# Designing an antibody against ribosomal protein L14e

The surface this antibody covers on 50S ribosomal protein L14e, from Methanobacteriaceae, spans several strands, their neighbouring loops and the start of a helix. It is rich in acidic side chains, with lysines and a few hydrophobic residues among them.

Target sequence: MPAIEKGRVCVKIAGRETGKKCVIVDVIDENFVEIVGNEVKNKRCNIKHLEPVDKTVEVSDDIEAVKEALANL

Starting antibody Fv: VH: EVQLVESGGGLVQPGGSLRLSCAASGFIFSAANIHWVRQAPGKGLEWVASIDVTSGRTSYADSVKGRFTISADTSKNTAYLQMNSLRAEDTAVYYCARLTLFSPHYWGQGTLVTVSS VL: DIQMTQSPSSLSASVGDRVTITCRASQSIDDYLAWYQQKPGKAPKLLIYSATTLNSGVPSRFSGSRSGTDFTLTISSLQPEDFATYYCQQLYKSPYTFGQGTKVEIK

The predicted pose of the binder on its target:
């Protein structure tokens, strides 16, 4: 399993956004991260609702750049 | 329990240097963004600097660029603010904080830096 | 740099009043805005994050809203412990600027 870390690309596996891609932009604790995405609402998210994939993007202090990088994968 | 404890404040002459520390616990320090925010006596809050502890990426307010350096030591769970070429207008209480976009924030109690002759 | 214009700078109100404080961002910041309460000699206390999300332990009389680049903190019925200075902060991009603050005083 790819690591849960900043920059990790994930796929949502729970809820109405299932199948949509996102990027971890912050790791809060053992259970929660913050994610951003183009088809996923930017939010605090339970790690159990994510499937990490073997891709990363650079996380900067410009969230729109992160979302653009995700879209180009 | 999340804790952030600042230390290293004090009285310093103009042109002098001081290093502040921010000892952190209760969260994953190596994944955090740590910020320094200051407040001059009787004034509002001013963001000073931040570090992404994971990547080492830093950002600074224009008022401190070239004089202040933020850093972090993951082996000690501690962030630092190295302040050089201090001016009277740098007199403030300095807070460290763990700020996030979509989760609760945590702040330290602050440490006072006084720059006067 | 993103300017956060906070108004009013101060206000006087009575216990039980509805209080509204606004912050206007000089450009779009999405929902990346926090509201803080600060009492003399204390660190800022987080009230609202993500523009509208009430922080745990904060009374429900506090609420946040957004209309475009205009953000509002509302206290529906002011209580004695709410006399403080309030700040907004954008967290969209560095420098992560604050509004100038609003001092809420007893009438």
């Amino acid at each position: 399993m790819p690591a849960i870390e900043k920059g990790r690309v994930c796929v949502k596996i729970a809820g109405r956004e299932t199948g949509k891609k996102c990027v971890i932009v912050d790791v809060i604790d053992e259970n929660f991260v913050e994610i951003v995405g183009n088809e996923v609402k930017n939010k605090r998210c339970n790690i159990k609702h994510l499937e990490p994939v073997d891709k990363t993007v650079e996380v900067s202090d410009d969230i729109e750049a992160v979302k653009e990088a995700l879209a180009n994968l | 329990e999340v804790q952030l404890v600042e230390s290293g404040g004090g009285l310093v002459q103009p042109g002098g240097s001081l290093r502040l520390s921010c000892a952190a616990s209760g969260f994953i320090f190596s994944a955090a963004n740590i910020h320094w925010v200051r407040q001059a006596p009787g004034k509002g809050l001013e963001w000073v600097a931040s570090i992404d502890v994971t990547s080492g990426r830093t950002s600074y307010a224009d008022s401190v660029k070239g004089r202040f350096t933020i850093s972090a030591d993951t082996s000690k769970n501690t962030a630092y603010l190295q302040m050089n070429s201090l001016r009277a207008e740098d007199t403030a209480v300095y807070y460290c904080a763990r700020l996030t976009l979509f989760s609760p924030h945590y702040w330290g109690q602050g440490t006072l830096v006084t720059v006067s002759s | 740099d993103i300017q956060m214009t906070q108004s009013p700078s101060s206000l006087s109100a009575s216990v039980g009043d509805r209080v509204t404080i606004t912050c206007r961002a000089s450009q779009s910041i999405d929902d990346y805005l926090a509201w803080y309460q600060q009492k003399p000699g204390k660190a800022p206390k987080l009230l609202i994050y993500s523009a509208t999300t009430l922080n745990s332990g904060v009374p429900s009389r506090f609420s946040g809203s957004r209309s475009g680049t205009d953000f509002t903190l509302t206290i529906s019925s002011l209580q004695p412990e709410d006399f403080a200075t309030y700040y907004c902060q954008q967290l969209y991009k560095s420098p992560y600027t604050f509004g100038q603050g609003t001092k809420v005083e007893i009438k």

All structures here are modelled, so every effect on binding is a prediction rather than a measurement. H: and L: mark the antibody's heavy and light chains, each numbered sequentially, and residues without a prefix belong to the target. Each round alters the parent, meaning the best design so far.

## Round 1: H:S103A + L:Y32E

H:S103, in CDR-H3, rests against I28 and hydrogen-bonds to E34 through both backbone and side chain. L:Y32, in CDR-L1, hydrogen-bonds to N42 and lies against I63. The variant is predicted to bind far more weakly, and no reliable pose emerges. Losing the serine hydroxyl or putting a charge beside I63 could each be responsible.

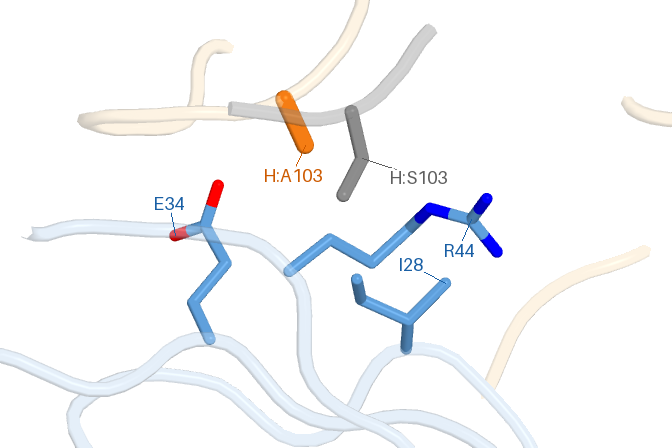
H:S103A beside I28, E34 and R44, with the old side chain gray, the new one orange and target residues blue. Dashes in these pictures mark polar contacts in a single prediction; the text follows the consensus of the predictions, so the two can differ.

## Round 2: H:T100V + H:S103T

H:T100 shares I28 with H:S103, the partner of E34. Changing both is expected to hurt greatly, and the complex cannot be modelled with confidence. Valine removes a hydroxyl, while threonine adds a methyl group that may crowd the loop, but their effects cannot be separated.

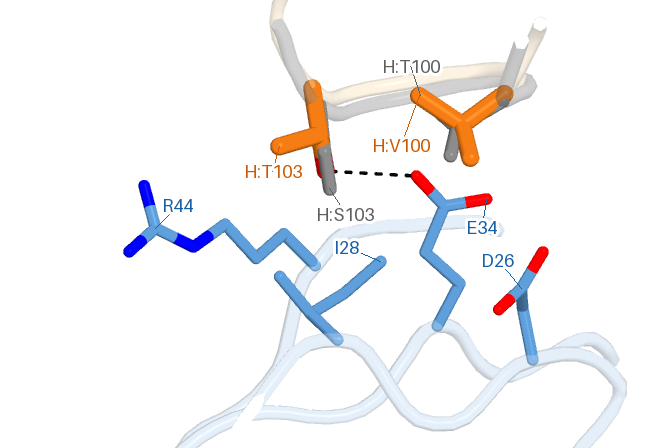
H:T100V and H:S103T near D26, I28, E34 and R44.

## Round 3: L:Y92F

L:Y92, in CDR-L3, only grazes D61 and E64. Predicted binding is essentially unchanged, and the parent stays. Phenylalanine still brushes D61, suggesting that the tyrosine hydroxyl contributes little.

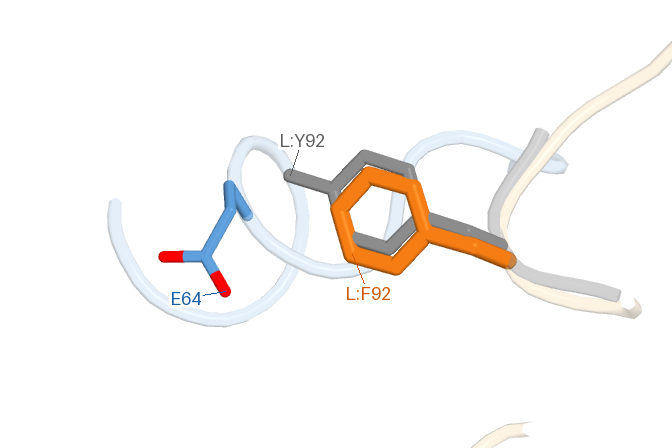
L:Y92F next to E64.

## Round 4: H:T100K + H:L101N

H:T100 touches I28, while H:L101 contacts I63 and makes a backbone hydrogen bond to E34. The modelled interaction gets much weaker. Lysine forms a salt bridge with D26, but asparagine scarcely reaches E34 or I63. The pose shifts, adding light-chain contacts while CDR-H1 loses contacts with K6, V27 and D29. The new charge pair apparently cannot repay that disruption.

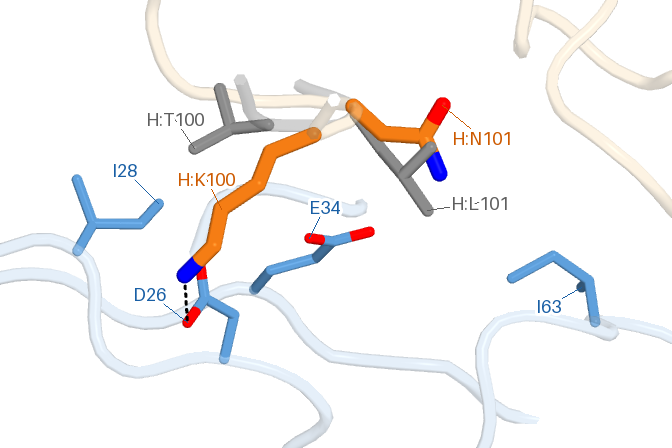
H:T100K and H:L101N with D26, I28, E34 and I63.

## Round 5: H:F102Q + L:S94G

H:F102 lies against E34, N42 and K43, with a backbone hydrogen bond to E34. L:S94 hydrogen-bonds to D61. This pair is predicted to bind more tightly and becomes the parent.

Glutamine keeps the old contacts, reaches R44 and hydrogen-bonds to the N42 backbone. Glycine bonds to D61 backbone to backbone, as L:Y92 now does to I63. L:D30 gains a salt bridge with K67, although H:L101 leaves I63. An amide plausibly suits this polar patch and glycine may let CDR-L3 settle closer, but the credit belongs to the pair.

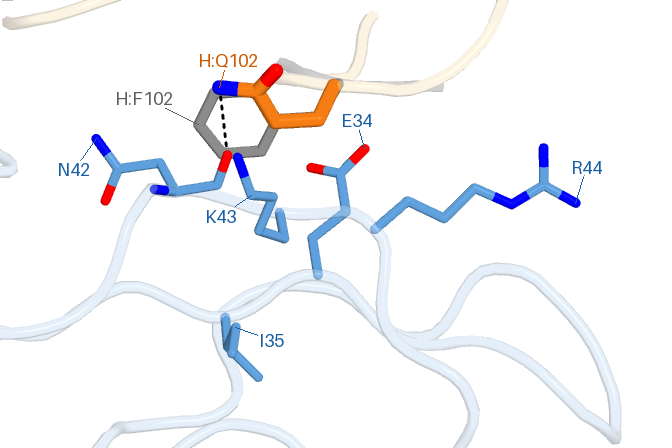
H:F102Q among E34, I35, N42, K43 and R44.

## Round 6: L:G94Q

L:G94 holds D61 through its backbone. With glutamine, the predicted effect is neutral, so glycine stays. The backbone bond survives and the side chain leans on D61, while H:R57 trades its salt bridge from E58 to D61 and H:S59 releases D61. Glycine is evidently not essential here.

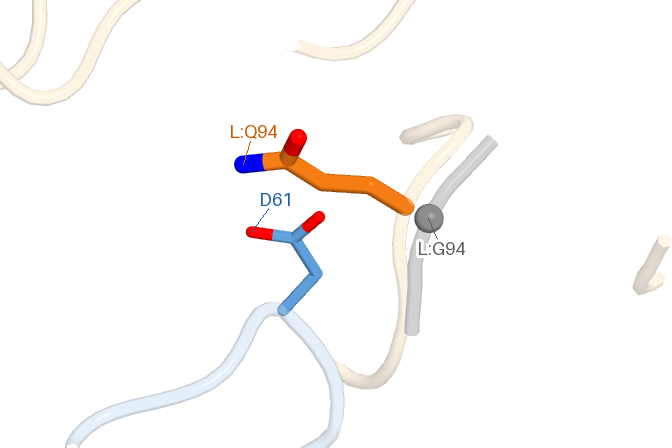
L:G94Q beside D61.

## Round 7: H:N33D

H:N33, in CDR-H1, hydrogen-bonds to K6. Aspartate is predicted to diminish binding, even though it forms a salt bridge with that lysine. H:D52 already pairs with K6 and the target's D26 is nearby, so another carboxylate may bring more repulsion and desolvation cost than benefit.

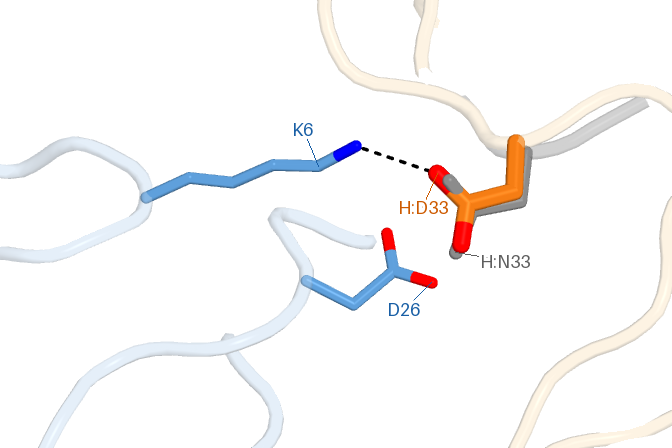
H:N33D with K6 and D26.

## Round 8: H:L99I

H:L99 makes only glancing contact with D26. The modelled interaction holds steady, and the change is not kept. Isoleucine is just as peripheral, which probably explains the indifference.

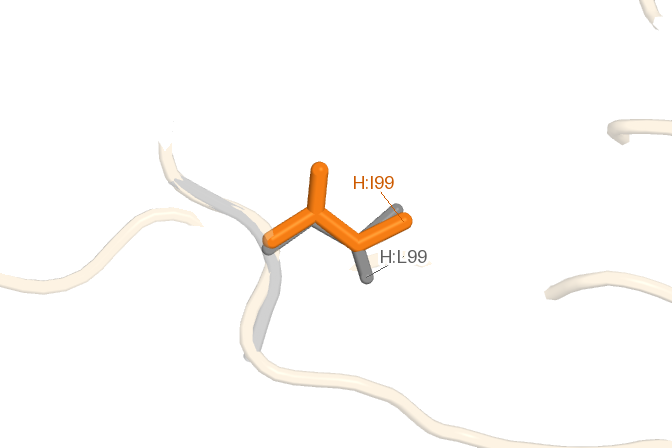
H:L99I, with no target residue close enough to draw.

## Round 9: L:D31M

L:D31 just brushes N42. The predicted effect of methionine is negative. It finds no lasting target contact, although CDR-H3 gains contacts with I63 and K43. The loss of a negative charge near K41 and K43 is a possible cause.

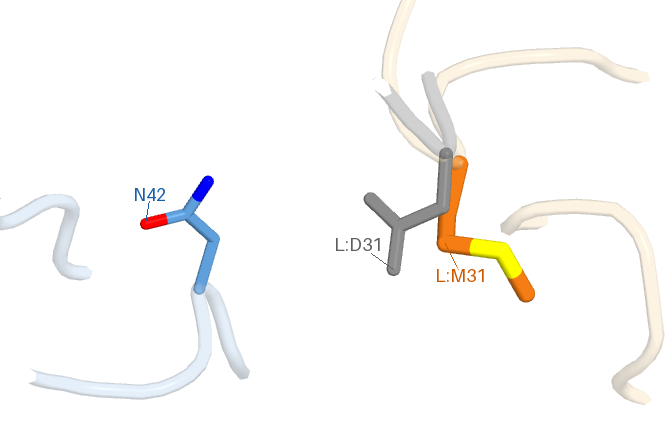
L:D31M near N42.

## Round 10: H:I28R

H:I28 rests against D29. Arginine is expected neither to help nor to hurt, and isoleucine is retained. Despite the acidic neighbours, arginine forms no salt bridge and merely grazes V27, so this position seems to contribute little.

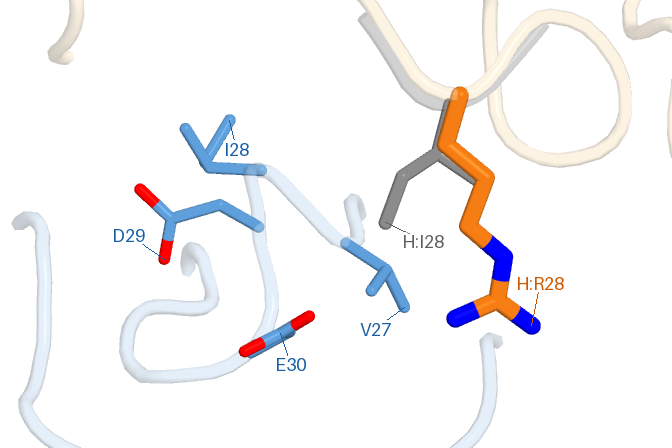
H:I28R near V27, I28, D29 and E30.

## Round 11: H:A32K + H:S59D

H:A32 lightly touches K6, and H:S59, in CDR-H2, hydrogen-bonds to D61. Together the changes are predicted to diminish binding sharply, leaving no dependable pose. Each puts a charge near a like charge on the target, so either could be repelled.

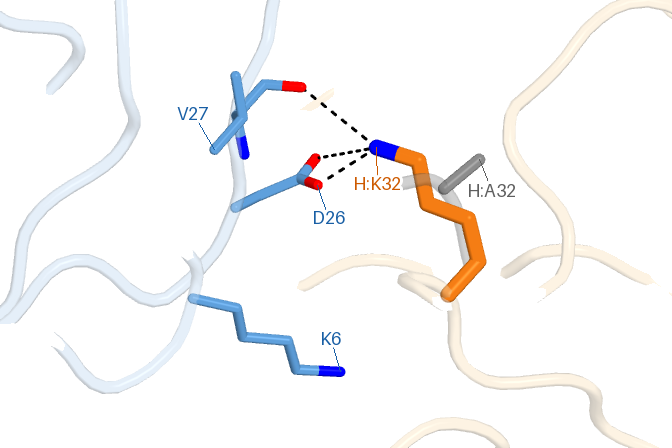
H:A32K near K6, D26 and V27.

## Round 12: H:Q102F + L:K93N

H:Q102 contacts E34 and the N42 to R44 stretch, hydrogen-bonding to the N42 backbone. L:K93 forms a salt bridge with D62. The modelled interaction becomes far weaker.

Phenylalanine keeps the packing but cannot bond to N42. Asparagine gives up the salt bridge for a hydrogen bond to the I63 backbone, while L:Y92 and L:Y96 lose their bonds to I63 and D61. Polar contacts suffer in both loops, so this does not isolate the value of glutamine.

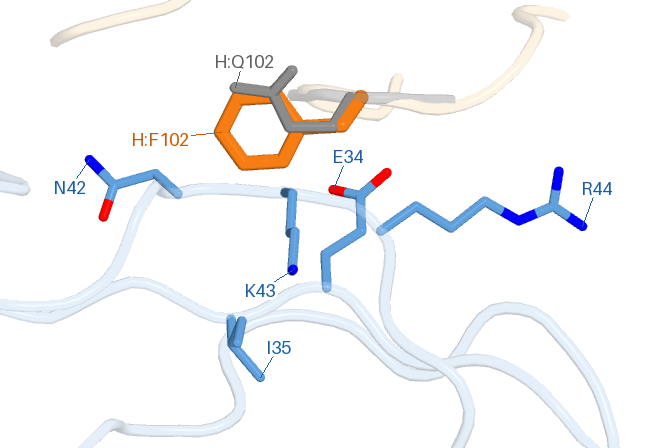
H:Q102F among E34, I35, N42, K43 and R44.

## Round 13: H:A31R + L:D31N

H:A31 touches V27 and hydrogen-bonds to K6 through its backbone, while L:D31 skims N42. This variant is predicted to bind more weakly. The contacts remain the same and offer no explanation, though both changes make the antibody more positive near target lysines.

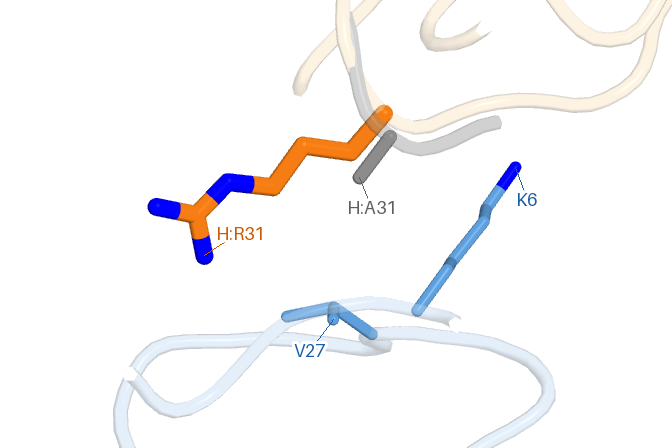
H:A31R beside K6 and V27.

## Round 14: H:A31S

H:A31, the neighbour of K6 and V27, now changes alone. Predicted binding stays about level, and alanine remains. Serine adds a hydrogen bond to the V27 backbone, and H:A32 gains one to K6. These may only offset the cost of taking polar groups out of water.

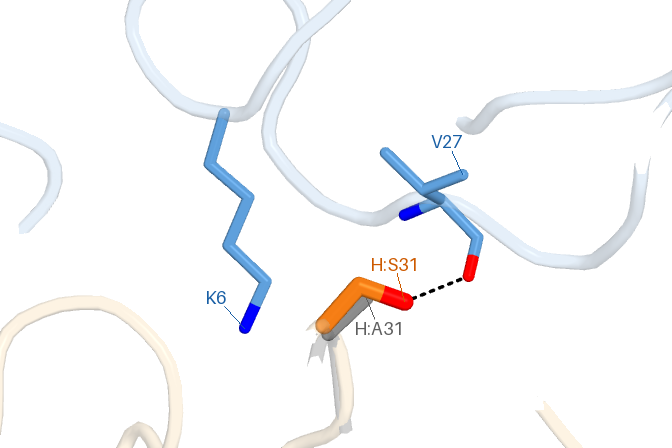
H:A31S beside K6 and V27.

## Round 15: H:T100R + L:D30Q

In this parent, H:T100 only lightly contacts D26, I28 and E34. L:D30 hydrogen-bonds to N42 and pairs with K67. The predicted effect is strongly negative. Arginine bridges to D26 and lies against I28, while glutamine keeps only a hydrogen bond to K67. As in round 4, a long basic residue may fit poorly at H:100, but the lost K67 salt bridge could also matter.

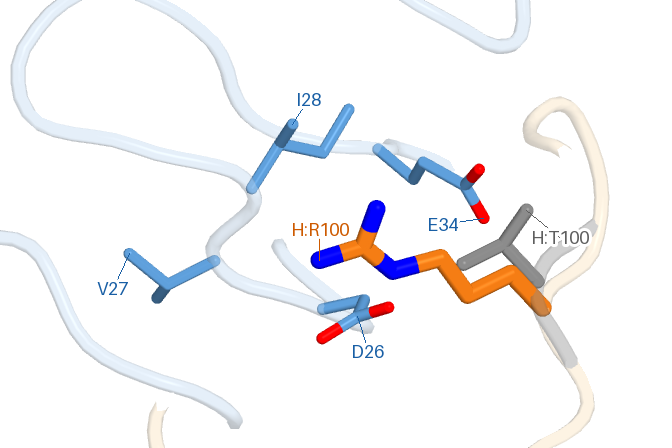
H:T100R with D26, V27, I28 and E34.

## Round 16: H:A31V

H:A31 again starts with its backbone bond to K6 and its contact with V27. Valine is expected to hurt binding, although both contacts persist. Taken with the serine and arginine variants, this suggests that the site prefers a small side chain.

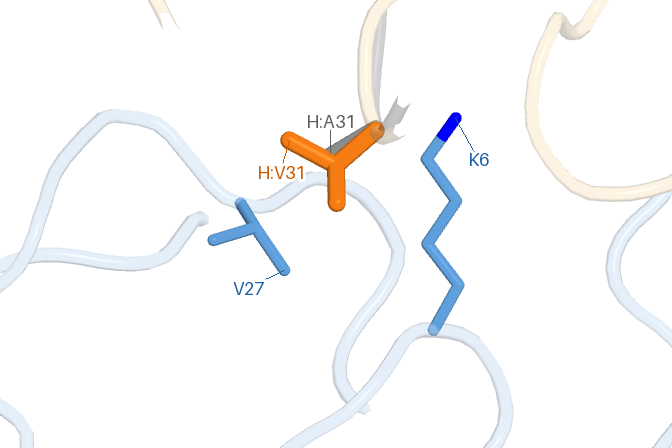
H:A31V beside K6 and V27.

## Round 17: L:Y96D

L:Y96, in CDR-L3, lies against D61 and hydrogen-bonds to its backbone. Aspartate is predicted to boost binding and is kept. It makes no steady target contact itself. Instead, H:L101 meets K43 and H:Q102 hydrogen-bonds to the backbones of K43 and R44, while some packing against E34 and N42 is lost. The benefit seems indirect, perhaps because removing the ring lets CDR-H3 reseat.

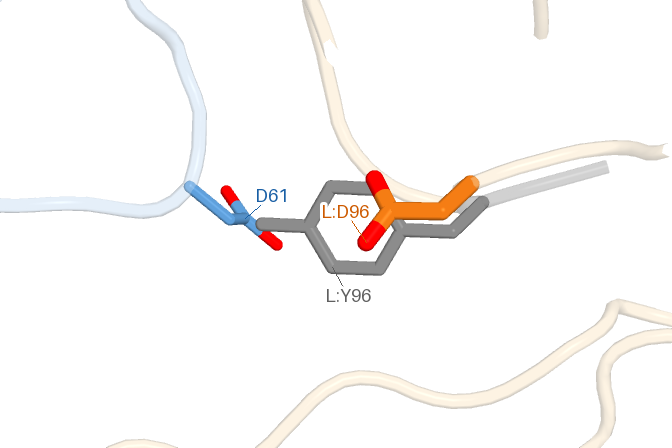
L:Y96D near D61.

## The resulting design

The best design carries H:F102Q + L:S94G + L:Y96D. It is predicted to bind far more tightly than the starting antibody, and its interface is modelled with confidence.

Final sequence: VH: EVQLVESGGGLVQPGGSLRLSCAASGFIFSAANIHWVRQAPGKGLEWVASIDVTSGRTSYADSVKGRFTISADTSKNTAYLQMNSLRAEDTAVYYCARLTLQSPHYWGQGTLVTVSS VL: DIQMTQSPSSLSASVGDRVTITCRASQSIDDYLAWYQQKPGKAPKLLIYSATTLNSGVPSRFSGSRSGTDFTLTISSLQPEDFATYYCQQLYKGPDTFGQGTKVEIK

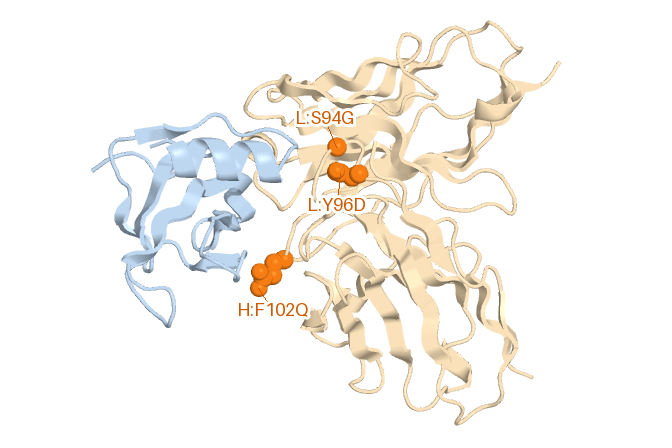
The final complex, with the target pale blue, the antibody pale orange and the changed side chains as orange spheres.

## What this target wants from a binder

The predictions favor a CDR-H3 that holds E34 through the backbones of H:L101, H:Q102 and H:S103, with serine also bonding to E34 and R44. The preferred design uses glutamine at H:102 to reach the K43 and R44 backbones, and aspartate in place of tyrosine at L:96.

Around this centre, the modelled interface matches charges: H:D52 with K6, H:R98 with D26, H:R57 with E58, L:K93 with D62, L:D30 with K67, and L:D31 with K41 and K43. L:Y32 supplies an aromatic ring against V36 and I63, while L:92 and L:94 bond through their backbones and tolerate the side chains tried. Neutral asparagine is favored at H:33, and alanine or serine at H:31.

The predictions argue against a second carboxylate beside K6, bulk at H:31 and removing the charge at L:31. Changes at H:100 and H:103, and like charges facing K6 or D61, also warrant caution, though they were tried only in pairs. A new salt bridge is no guarantee of better predicted binding here.